The binder covered a mostly helical surface of an ECF-subfamily sigma-24 subunit of RNA polymerase from Actinomycetes, where stretches of nonpolar side chains lay among arginines and a few acidic residues. The binder was a 122-residue nanobody, numbered here straight along its chain, as is the target. All structures and binding outcomes below are predictions, with no affinity measurements behind them.

Target sequence: MKVPAFPPDGSGFDAFVRQSAAGLLRLGNILTLDRAAAEDLAQETLIRVGLAWPRLRADGNPVGYAQRTMTNLFLNQRRRRRPVPIGTIPEIAREDTALAAVDSTATVRRILASLPPKQRAVIALRYVADLSDDEIGRLLDCAPATVRSQLSRGLSRLRATLTTEG

Starting nanobody: QVQLVESGGGSVQPGESLRLSCQASGRTISGFRMAWYRQAPGKQRELVARISWSDITYYGDSAWGRFTISRDNTRNTVYLQMTSLNVEDTAVYYCNGRGRRGPFSDDVEDYWGRGTQVTVSS

Backbone model:
């Protein structure tokens, strides 16, 4: 029995998925800090892009739409499972410490986990995804001044955390 | 210091493909945001594609669906695969690298290549 392929009249969507899926998964991982949640978020994002594809193909920026969709899904999810509280991780395990690359990643993850979701999204989009204030504003449908305010508050909290870990 | 050297440019006909390469030296690019920009005669330089240090990609409107940015940190190289080229893609293409001095720092180091010419004509 053959599994149906995507129809040819949806052409371009397959190429978009191949081009974008890995990047969307990485964005989701940074937002959610949980690989399973990131996979679920990326999958739902791609489904929504697919449903909107006829309009996006004609009149849109599918990459921007996907990033906006994923970020909004993340910010609006009330039932998203929260990670186990970081305070129960007793210390950097010897294995984690012996894996030096994990030290910088684990520190970044802990700091991001401490932020409210909107501030985490803005910080991640700015410093991990390298978007400008204007790009973030268009993506989140808010003024660049609001983006700068959220960045400032998030950065203030992050810098205080980094200082106290010295 | 980081040096960026582009290659792979040339003349092609509409509909054809090219792959640009950007070889970095001096430091590994694994922590860098990398990008391709282009500048056509009489126009401002515009973003074509960029890839963050965490491999999150973004494409300018003119590149979407036709161009793919990728990186190979083991070769210290960034690529731009261009397909379905048209005359409007004629430009000098520049590789750009940006490194931050620490996580969440606005203190950045910017590096630019000298560019490689892409010409699309029938």
């Amino acid at each position: 029995m053959k599994v149906p392929a995507f129809p040819p009249d949806g052409s371009g969507f397959d190429a978009f998925v191949r081009q974008s899926a890995a990047g969307l998964l990485r964005l989701g991982n940074i937002l959610t800090l949980d690989r399973a949640a990131a996979e679920d978020l990326a999958q739902e994002t791609l489904i929504r892009v697919g449903l909107a594809w006829p309009r996006l193909r004609a009149d849109g920026n599918p990459v921007g739409y996907a990033q906006r969709t994923m970020t909004n899904l993340f910010l609006n999810q009330r039932r998203r499972r929260r990670p186990v509280p970081i305070g129960t991780i007793p210390e950097i395990a010897r294995e984690d410490t012996a894996l030096a690359a994990v030290d910088s990643t684990a520190t970044v993850r802990r700091i991001l986990a401490s932020l409210p979701p909107k501030q985490r999204a803005v910080i991640a989009l700015r410093y991990v995804a390298d978007l400008s204030d204007d790009e973030i504003g268009r993506l989140l449908d808010c003024a660049p001044a609001t983006v700068r305010s959220q960045l400032s508050r998030g950065l203030s909290r992050l810098r205080a955390t980094l200082t106290t870990e010295g | 210091q980081v040096q960026l050297v582009e290659s792979g440019g040339g003349s092609v006909q509409p509909g054809e493909s090219l792959r640009l390469s950007c070889q970095a030296s001096g430091r590994t690019i694994s922590g860098f945001r990398m990008a391709w920009y282009r500048q056509a005669p009489g126009k401002q330089r515009e973003l074509v594609a960029r890839i963050s240090w965490s491999d999150i990609t973004y494409y300018g409107d003119s590149a979407w669906g036709r161009f793919t940015i990728s990186r190979d940190n083991t070769r210290n190289t960034v690529y731009l695969q261009m397909t379905s080229l048209n005359v409007e893609d004629t430009a000098v293409y520049y590789c750009n690298g940006r490194g931050r001095r620490g996580p969440f720092s606005d203190d950045v180091e910017d590096y630019w290549g000298r560019g490689t010419q892409v010409t699309v004509s029938s």

At the start, the binder's CDR2 lay against target Val128 and Ala129, while its CDR3 reached target Tyr127 and the nearby aliphatic residues. Each mutant was built on the running best and compared with it. Substituted residues are always the binder's, and the partners they touch are the target's.

The call for Tyr59→Asp/Phe104→Gln was that predicted binding went sharply down. Tyr59 in CDR2 had only grazed Gln19 and Val63, but Phe104 in CDR3 had nestled among Val108, Ile123, Tyr127 and Leu158. The mutant could not be placed reliably on the target. A polar amide probably suited that greasy pocket poorly, although the two substitutions could not be judged separately.

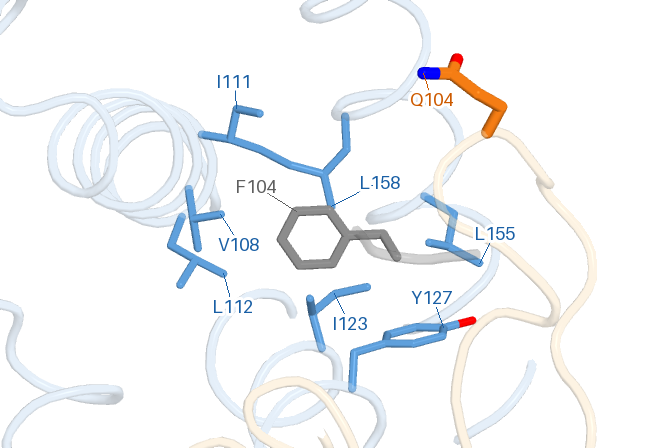
Phe104→Gln laid onto the earlier pose near target Val108, Ile123, Tyr127 and Leu158, with the old side chain gray, the new one orange and the target's residues blue. Only one of the repeated predictions is pictured each time, with dashes for its possible hydrogen bonds; the text goes by what most predictions agree on, which may be fewer bonds.

Phe104→Val was annotated as affinity-reducing in the prediction, and its position on the target became uncertain. Valine kept the nonpolar character but is short and branched, so it probably could not span the pocket as the ring had.

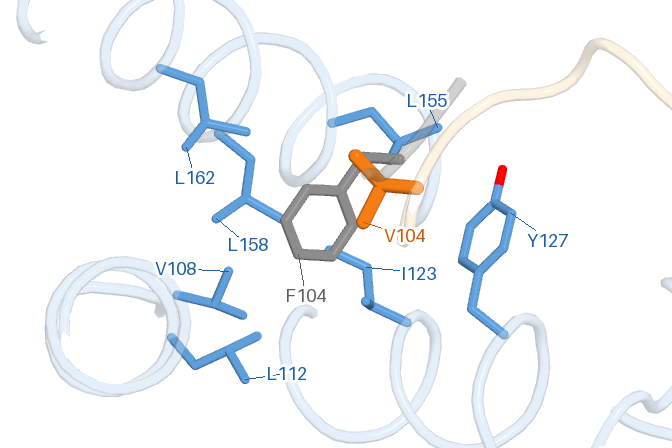
Phe104→Val with target Val108, Ile123, Tyr127 and Leu158.

Asp55→Glu yielded a binder predicted to grip the target about as firmly as the running best. Asp55 in CDR2 had rested against Arg26, and the longer glutamate added a salt bridge to it. An exposed ion pair often gains little over leaving both charges in water, which may be why this one brought no advantage.

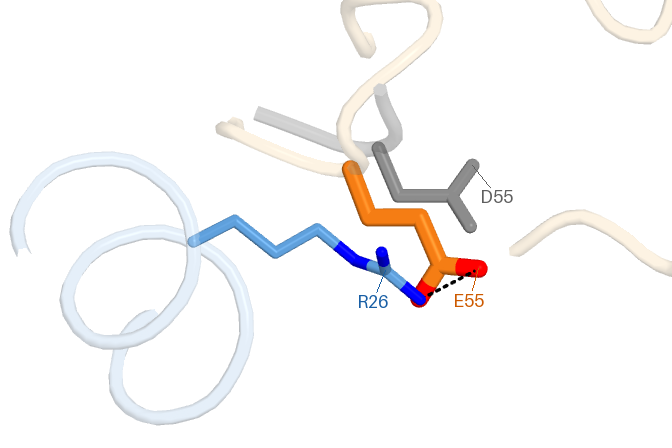
Asp55→Glu beside target Arg26.

Swapping in Asp55→Gly left an equally good binder in the model. Glycine only brushed Gly23 and Arg26, so the aspartate side chain had apparently contributed little. The starting design remained the running best.

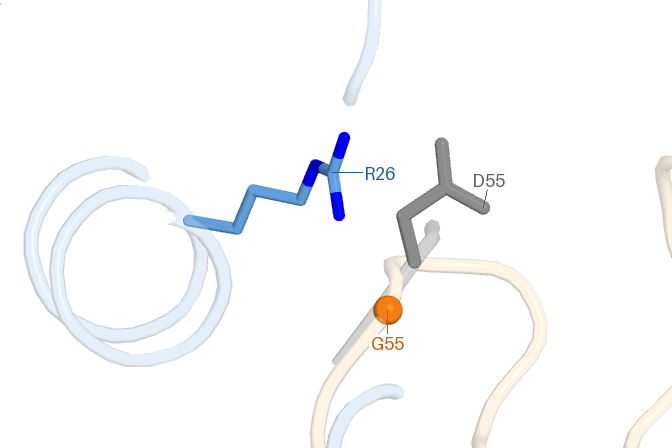
Asp55→Gly beside target Arg26.

For Asp55→Gly/Ile56→Ser, the call was that computed binding went down. Ile56 in CDR2 had lain against Leu27, Val128 and Ala129, and the mutant gave no dependable pose. Since Gly55 alone had been neutral, the likelier cause was the small, polar serine leaving that nonpolar patch uncovered.

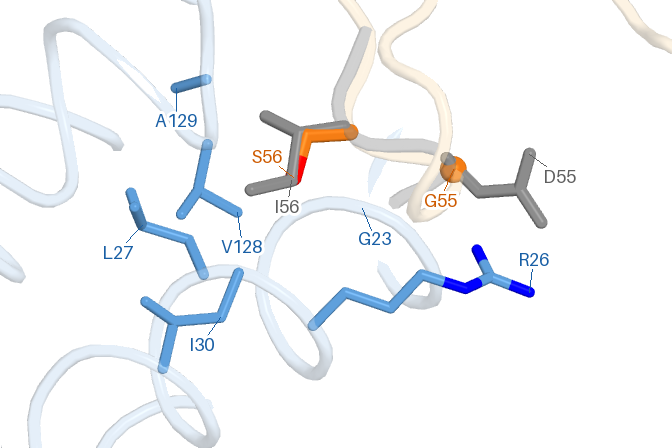
Asp55→Gly/Ile56→Ser laid onto the earlier pose near target Arg26, Leu27, Val128 and Ala129.

The predicted annotation for Trp53→Glu/Phe104→Trp was affinity-reducing. The binder's Trp53 in CDR2 had leaned on Val128 and hydrogen-bonded to the backbone of Tyr127, while Phe104 had occupied its pocket. No convincing pose remained. Glutamate could not replace the indole's packing, and tryptophan may have been too bulky at 104, but either substitution could have caused the loss.

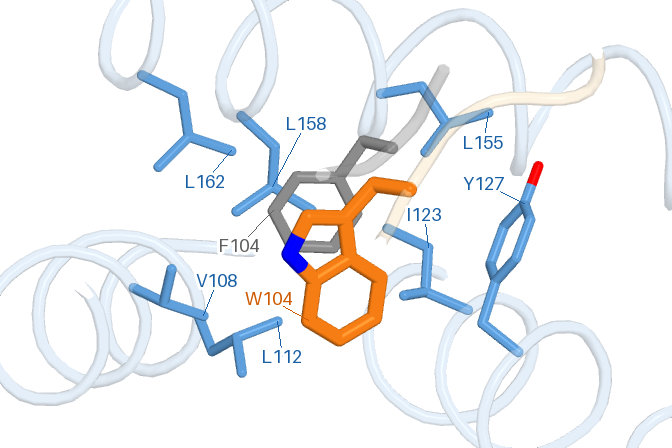
Phe104→Trp with target Val108, Ile123, Tyr127 and Leu158.

Arg33→Thr produced a binder expected to hold the target more firmly than the running best. Arg33 in CDR1 had touched Asp130 without forming a salt bridge, whereas threonine both touched it and hydrogen-bonded to it. The binder's Arg50 now also reached Asp130, and its Tyr58 settled against Leu131 and Glu135. A compact hydroxyl probably fitted better than another long cation beside the binder's Arg50 and Arg100. Thr33 was carried forward.

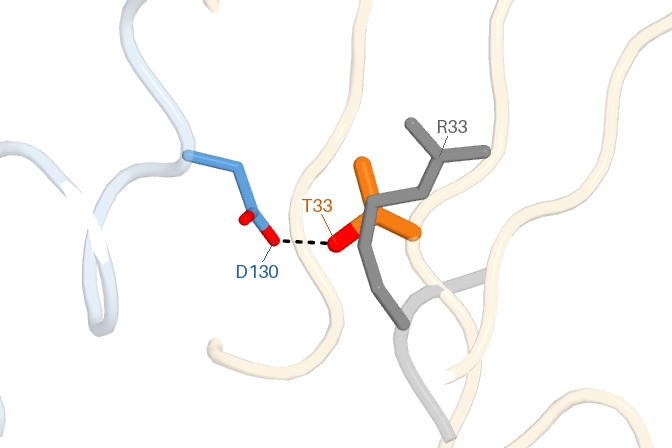
Arg33→Thr beside target Asp130.

Swapping in Phe104→Tyr left a much weaker binder in the prediction. In the running best, Phe104 had contacted Val108, Leu112, Ile123, Tyr127 and Leu158, with a backbone hydrogen bond to Arg159. With tyrosine, the binder's placement was unreliable. The only addition was a hydroxyl, which was presumably hard to accommodate among those nonpolar side chains.

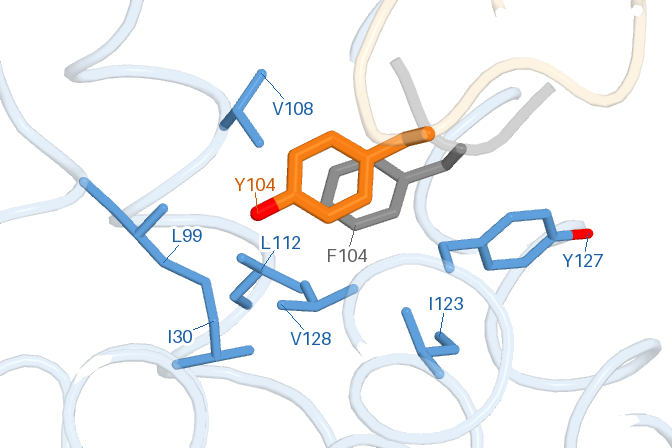
Phe104→Tyr with target Val108, Leu112, Ile123 and Tyr127.

The call for Ile56→Thr was a steep fall in predicted binding. Isoleucine had covered Gly23, Val128 and Ala129, and the threonine mutant found no trustworthy pose. Threonine branches in the same way but is shorter and polar, which again suggested that this patch needed nonpolar bulk.

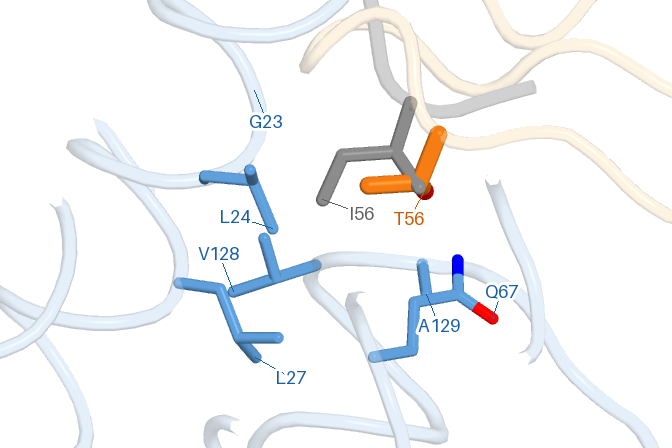
Ile56→Thr with target Gly23, Leu27, Val128 and Ala129.

Ser54→Ala was annotated as affinity-enhancing by the model. Ser54 in CDR2 had hydrogen-bonded to the backbone of Val128 and, through its own backbone, to Arg26. Alanine kept only the bond to Arg26, so the contacts did not explain the gain. Perhaps the serine's bond had not repaid the cost of taking its hydroxyl out of water. Ala54 joined Thr33 in the running best.

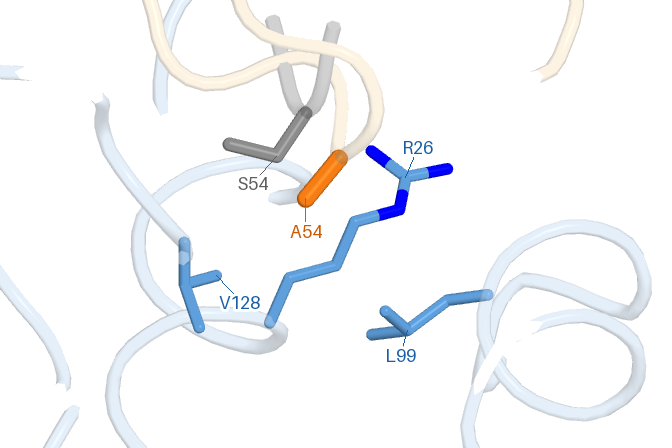
Ser54→Ala with target Arg26 and Val128.

Asp55→Pro/Ile56→Phe yielded a binder computed to grip more firmly than the running best. Asp55 had by then formed a salt bridge with Arg26, which proline gave up for glancing contacts. Ile56 had touched Val128 and Ala129, whereas phenylalanine spread across Gly23, Leu24, Leu27, Val63, Gln67 and Ala129.

The pose shifted as well. The binder's Arg50 gained a salt bridge with Asp130 and its Trp53 came against Arg26, while its Ser52 and Thr57 lost hydrogen bonds to Val128 and Gln67, respectively. The ring plausibly filled more of the space between the target's helices, and proline may have stiffened the loop, but this mutant alone could not divide the credit. Both substitutions were kept.

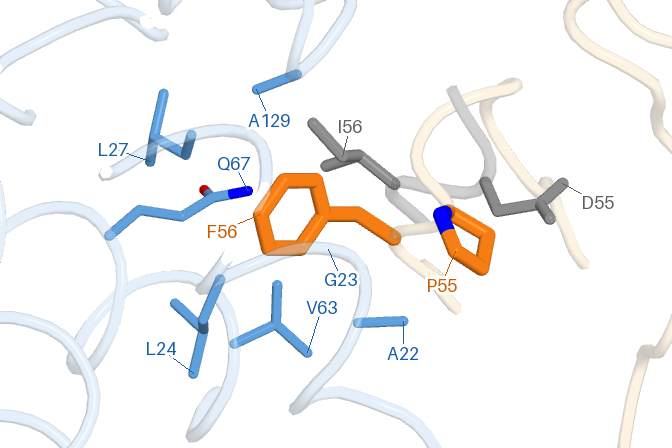
Asp55→Pro/Ile56→Phe with target Gly23, Leu24, Leu27, Val63, Gln67 and Ala129.

Swapping in Phe56→Ile left a far weaker binder, as modelled. Isoleucine touched Gly23, Leu27, Val128 and Ala129 but missed Leu24, Val63 and Gln67. The binder's Ser52 recovered its hydrogen bond, while its Arg50 lost the salt bridge to Asp130. Because Pro55 stayed in place, this isolated the ring as important to the running best, probably for its wider reach.

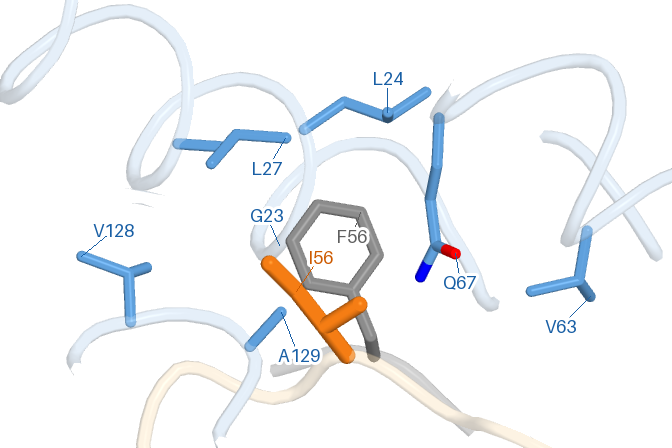
Phe56→Ile with target Leu24, Leu27, Val63, Gln67 and Val128.

For Ser52→Gly, the call was that predicted binding stayed flat. Since the pose shift, Ser52 in CDR2 had only skimmed Val128, Ala129 and Asp130, and glycine made no lasting contact. A new backbone hydrogen bond between the binder's Ala54 and target Gly23 brought no net benefit, and Ser52 stayed.

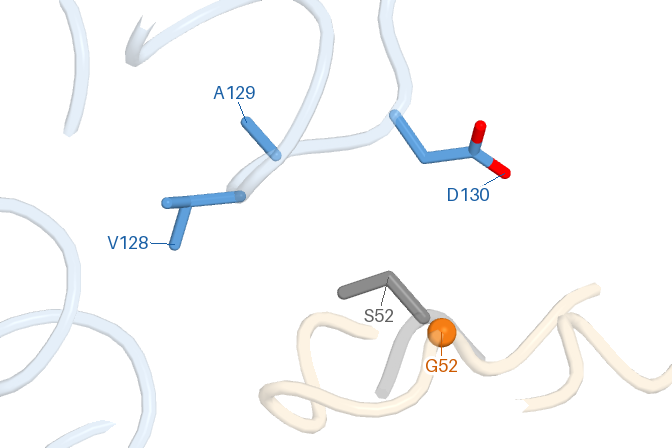
Ser52→Gly near target Val128, Ala129 and Asp130.

The computed annotation for Phe56→Tyr was strongly affinity-reducing. Tyrosine kept most of the ring's partners and hydrogen-bonded to the backbones of Gly23 and Leu24. However, it exchanged Leu27 for Val128, and the binder's Arg50 lost its salt bridge to Asp130. Burying the hydroxyl probably cost more than the new bonds returned.

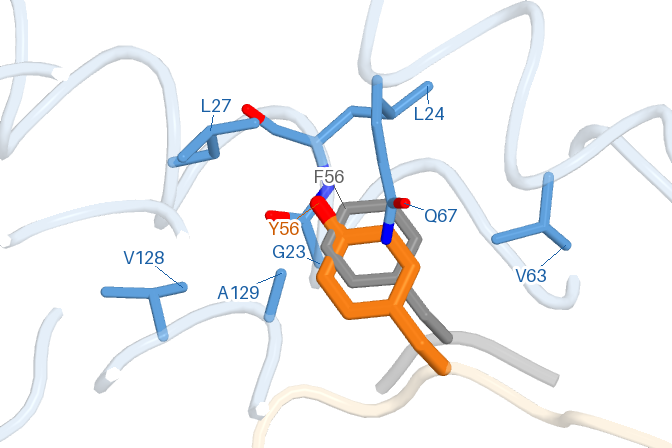
Phe56→Tyr with target Gly23, Leu24, Leu27, Val63 and Val128.

Gly102→Ser/Phe104→Tyr gave a binder predicted to grip less firmly than the running best. Neither glycine nor serine at 102 in CDR3 made sustained contact. Tyr104 kept the phenylalanine's contacts with Ile123, Tyr127, Leu155 and Leu158, but traded Val108 for Leu99 and Val102. The ring apparently sat differently to accommodate its hydroxyl. That fitted the earlier Tyr104 result, although Ser102 was never tested alone.

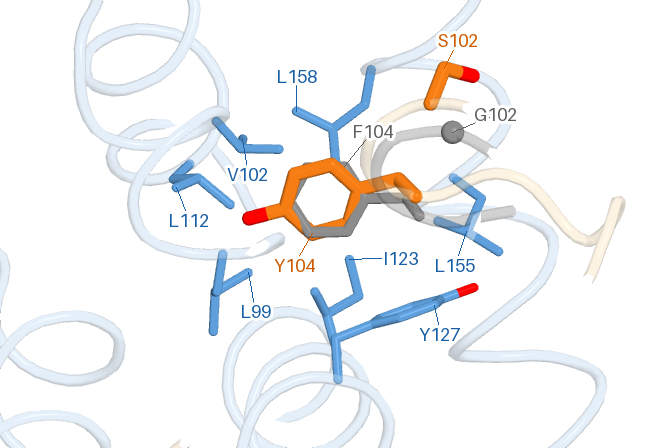
Gly102→Ser/Phe104→Tyr with target Leu99, Val102, Ile123, Tyr127 and Leu158.

Swapping in Arg50→Tyr/Ser52→Glu left a much poorer binder in the prediction. Arg50 in CDR2 had formed salt bridges with Asp130 and Glu135 and a hydrogen bond to the Asp130 backbone, with Ser52 lying loosely nearby. The mutant had no well-defined pose. It removed a positive charge and added a negative one facing an acidic patch, and either could have been responsible.

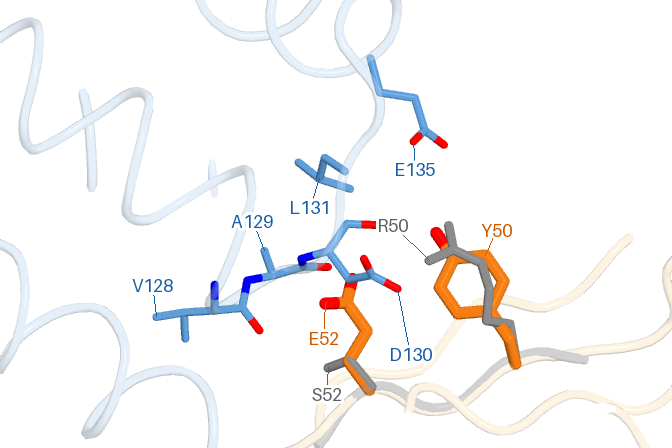
Arg50→Tyr/Ser52→Glu laid onto the earlier pose near target Asp130, Leu131 and Glu135.

The call for Pro103→Arg was that expected binding was flat. Pro103 in CDR3 had made no persistent contact, and arginine only grazed Thr105 and Leu162, which suggested a peripheral position. The binder's Arg50 lost its salt bridge to Asp130 here too, so that loss alone probably did not explain the drops at position 56. Pro103 was retained.

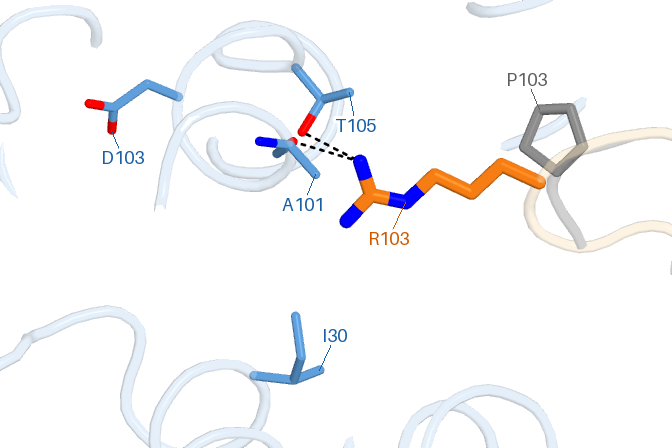
Pro103→Arg near target Ala101, Asp103 and Thr105.

Phe104→His was annotated as strongly affinity-reducing in the prediction. Phenylalanine had sat among Val108, Ile123, Tyr127, Leu155 and Leu158, and the histidine mutant could not be positioned with any certainty. Imidazole is aromatic but smaller and more polar, so a flat ring alone was apparently not enough.

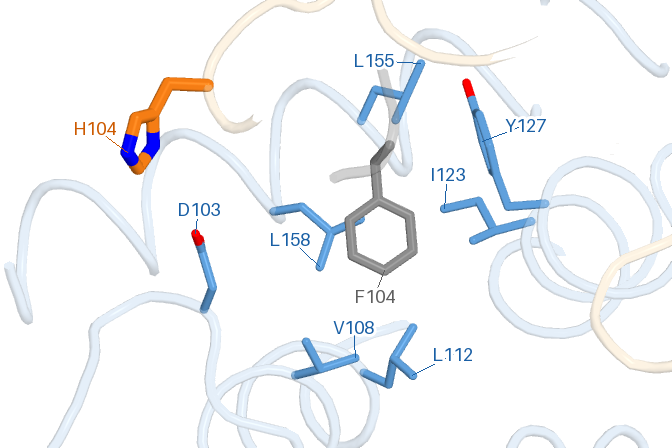
Phe104→His laid onto the earlier pose near target Val108, Ile123, Tyr127, Leu155 and Leu158.

The best design overall carried Arg33→Thr/Ser54→Ala/Asp55→Pro/Ile56→Phe. It was predicted to bind far better than the start, with a confidently modelled interface.

Final nanobody: QVQLVESGGGSVQPGESLRLSCQASGRTISGFTMAWYRQAPGKQRELVARISWAPFTYYGDSAWGRFTISRDNTRNTVYLQMTSLNVEDTAVYYCNGRGRRGPFSDDVEDYWGRGTQVTVSS

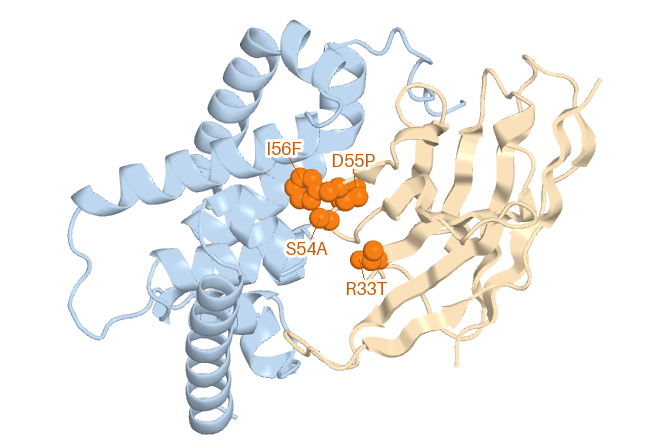
The whole final complex, with the target pale blue, the binder pale orange and the side chains that differ from the start as orange spheres.

For this target, the predictions favored two phenylalanine anchors on the binder: Phe104 in the pocket of target Val108, Ile123, Tyr127, Leu155 and Leu158, and Phe56 against target Gly23, Leu24, Leu27 and Val63. Smaller or more polar replacements fared poorly at both, even tyrosine.

At target Asp130 and Glu135, the predictions favored a small hydrogen-bonding threonine at binder position 33 and keeping the binder's Arg50, and they disfavored the pair of substitutions that made this face more negative. The binder's Trp53, Tyr58, Trp64, Arg100 and Asp106 also carried contacts, but none was tested alone. Alanine was preferred to serine at binder position 54, while positions 52, 55 and 103 tolerated the single substitutions tried. Above all, the predictions argued against trading the nonpolar fit of either anchor for an extra polar group.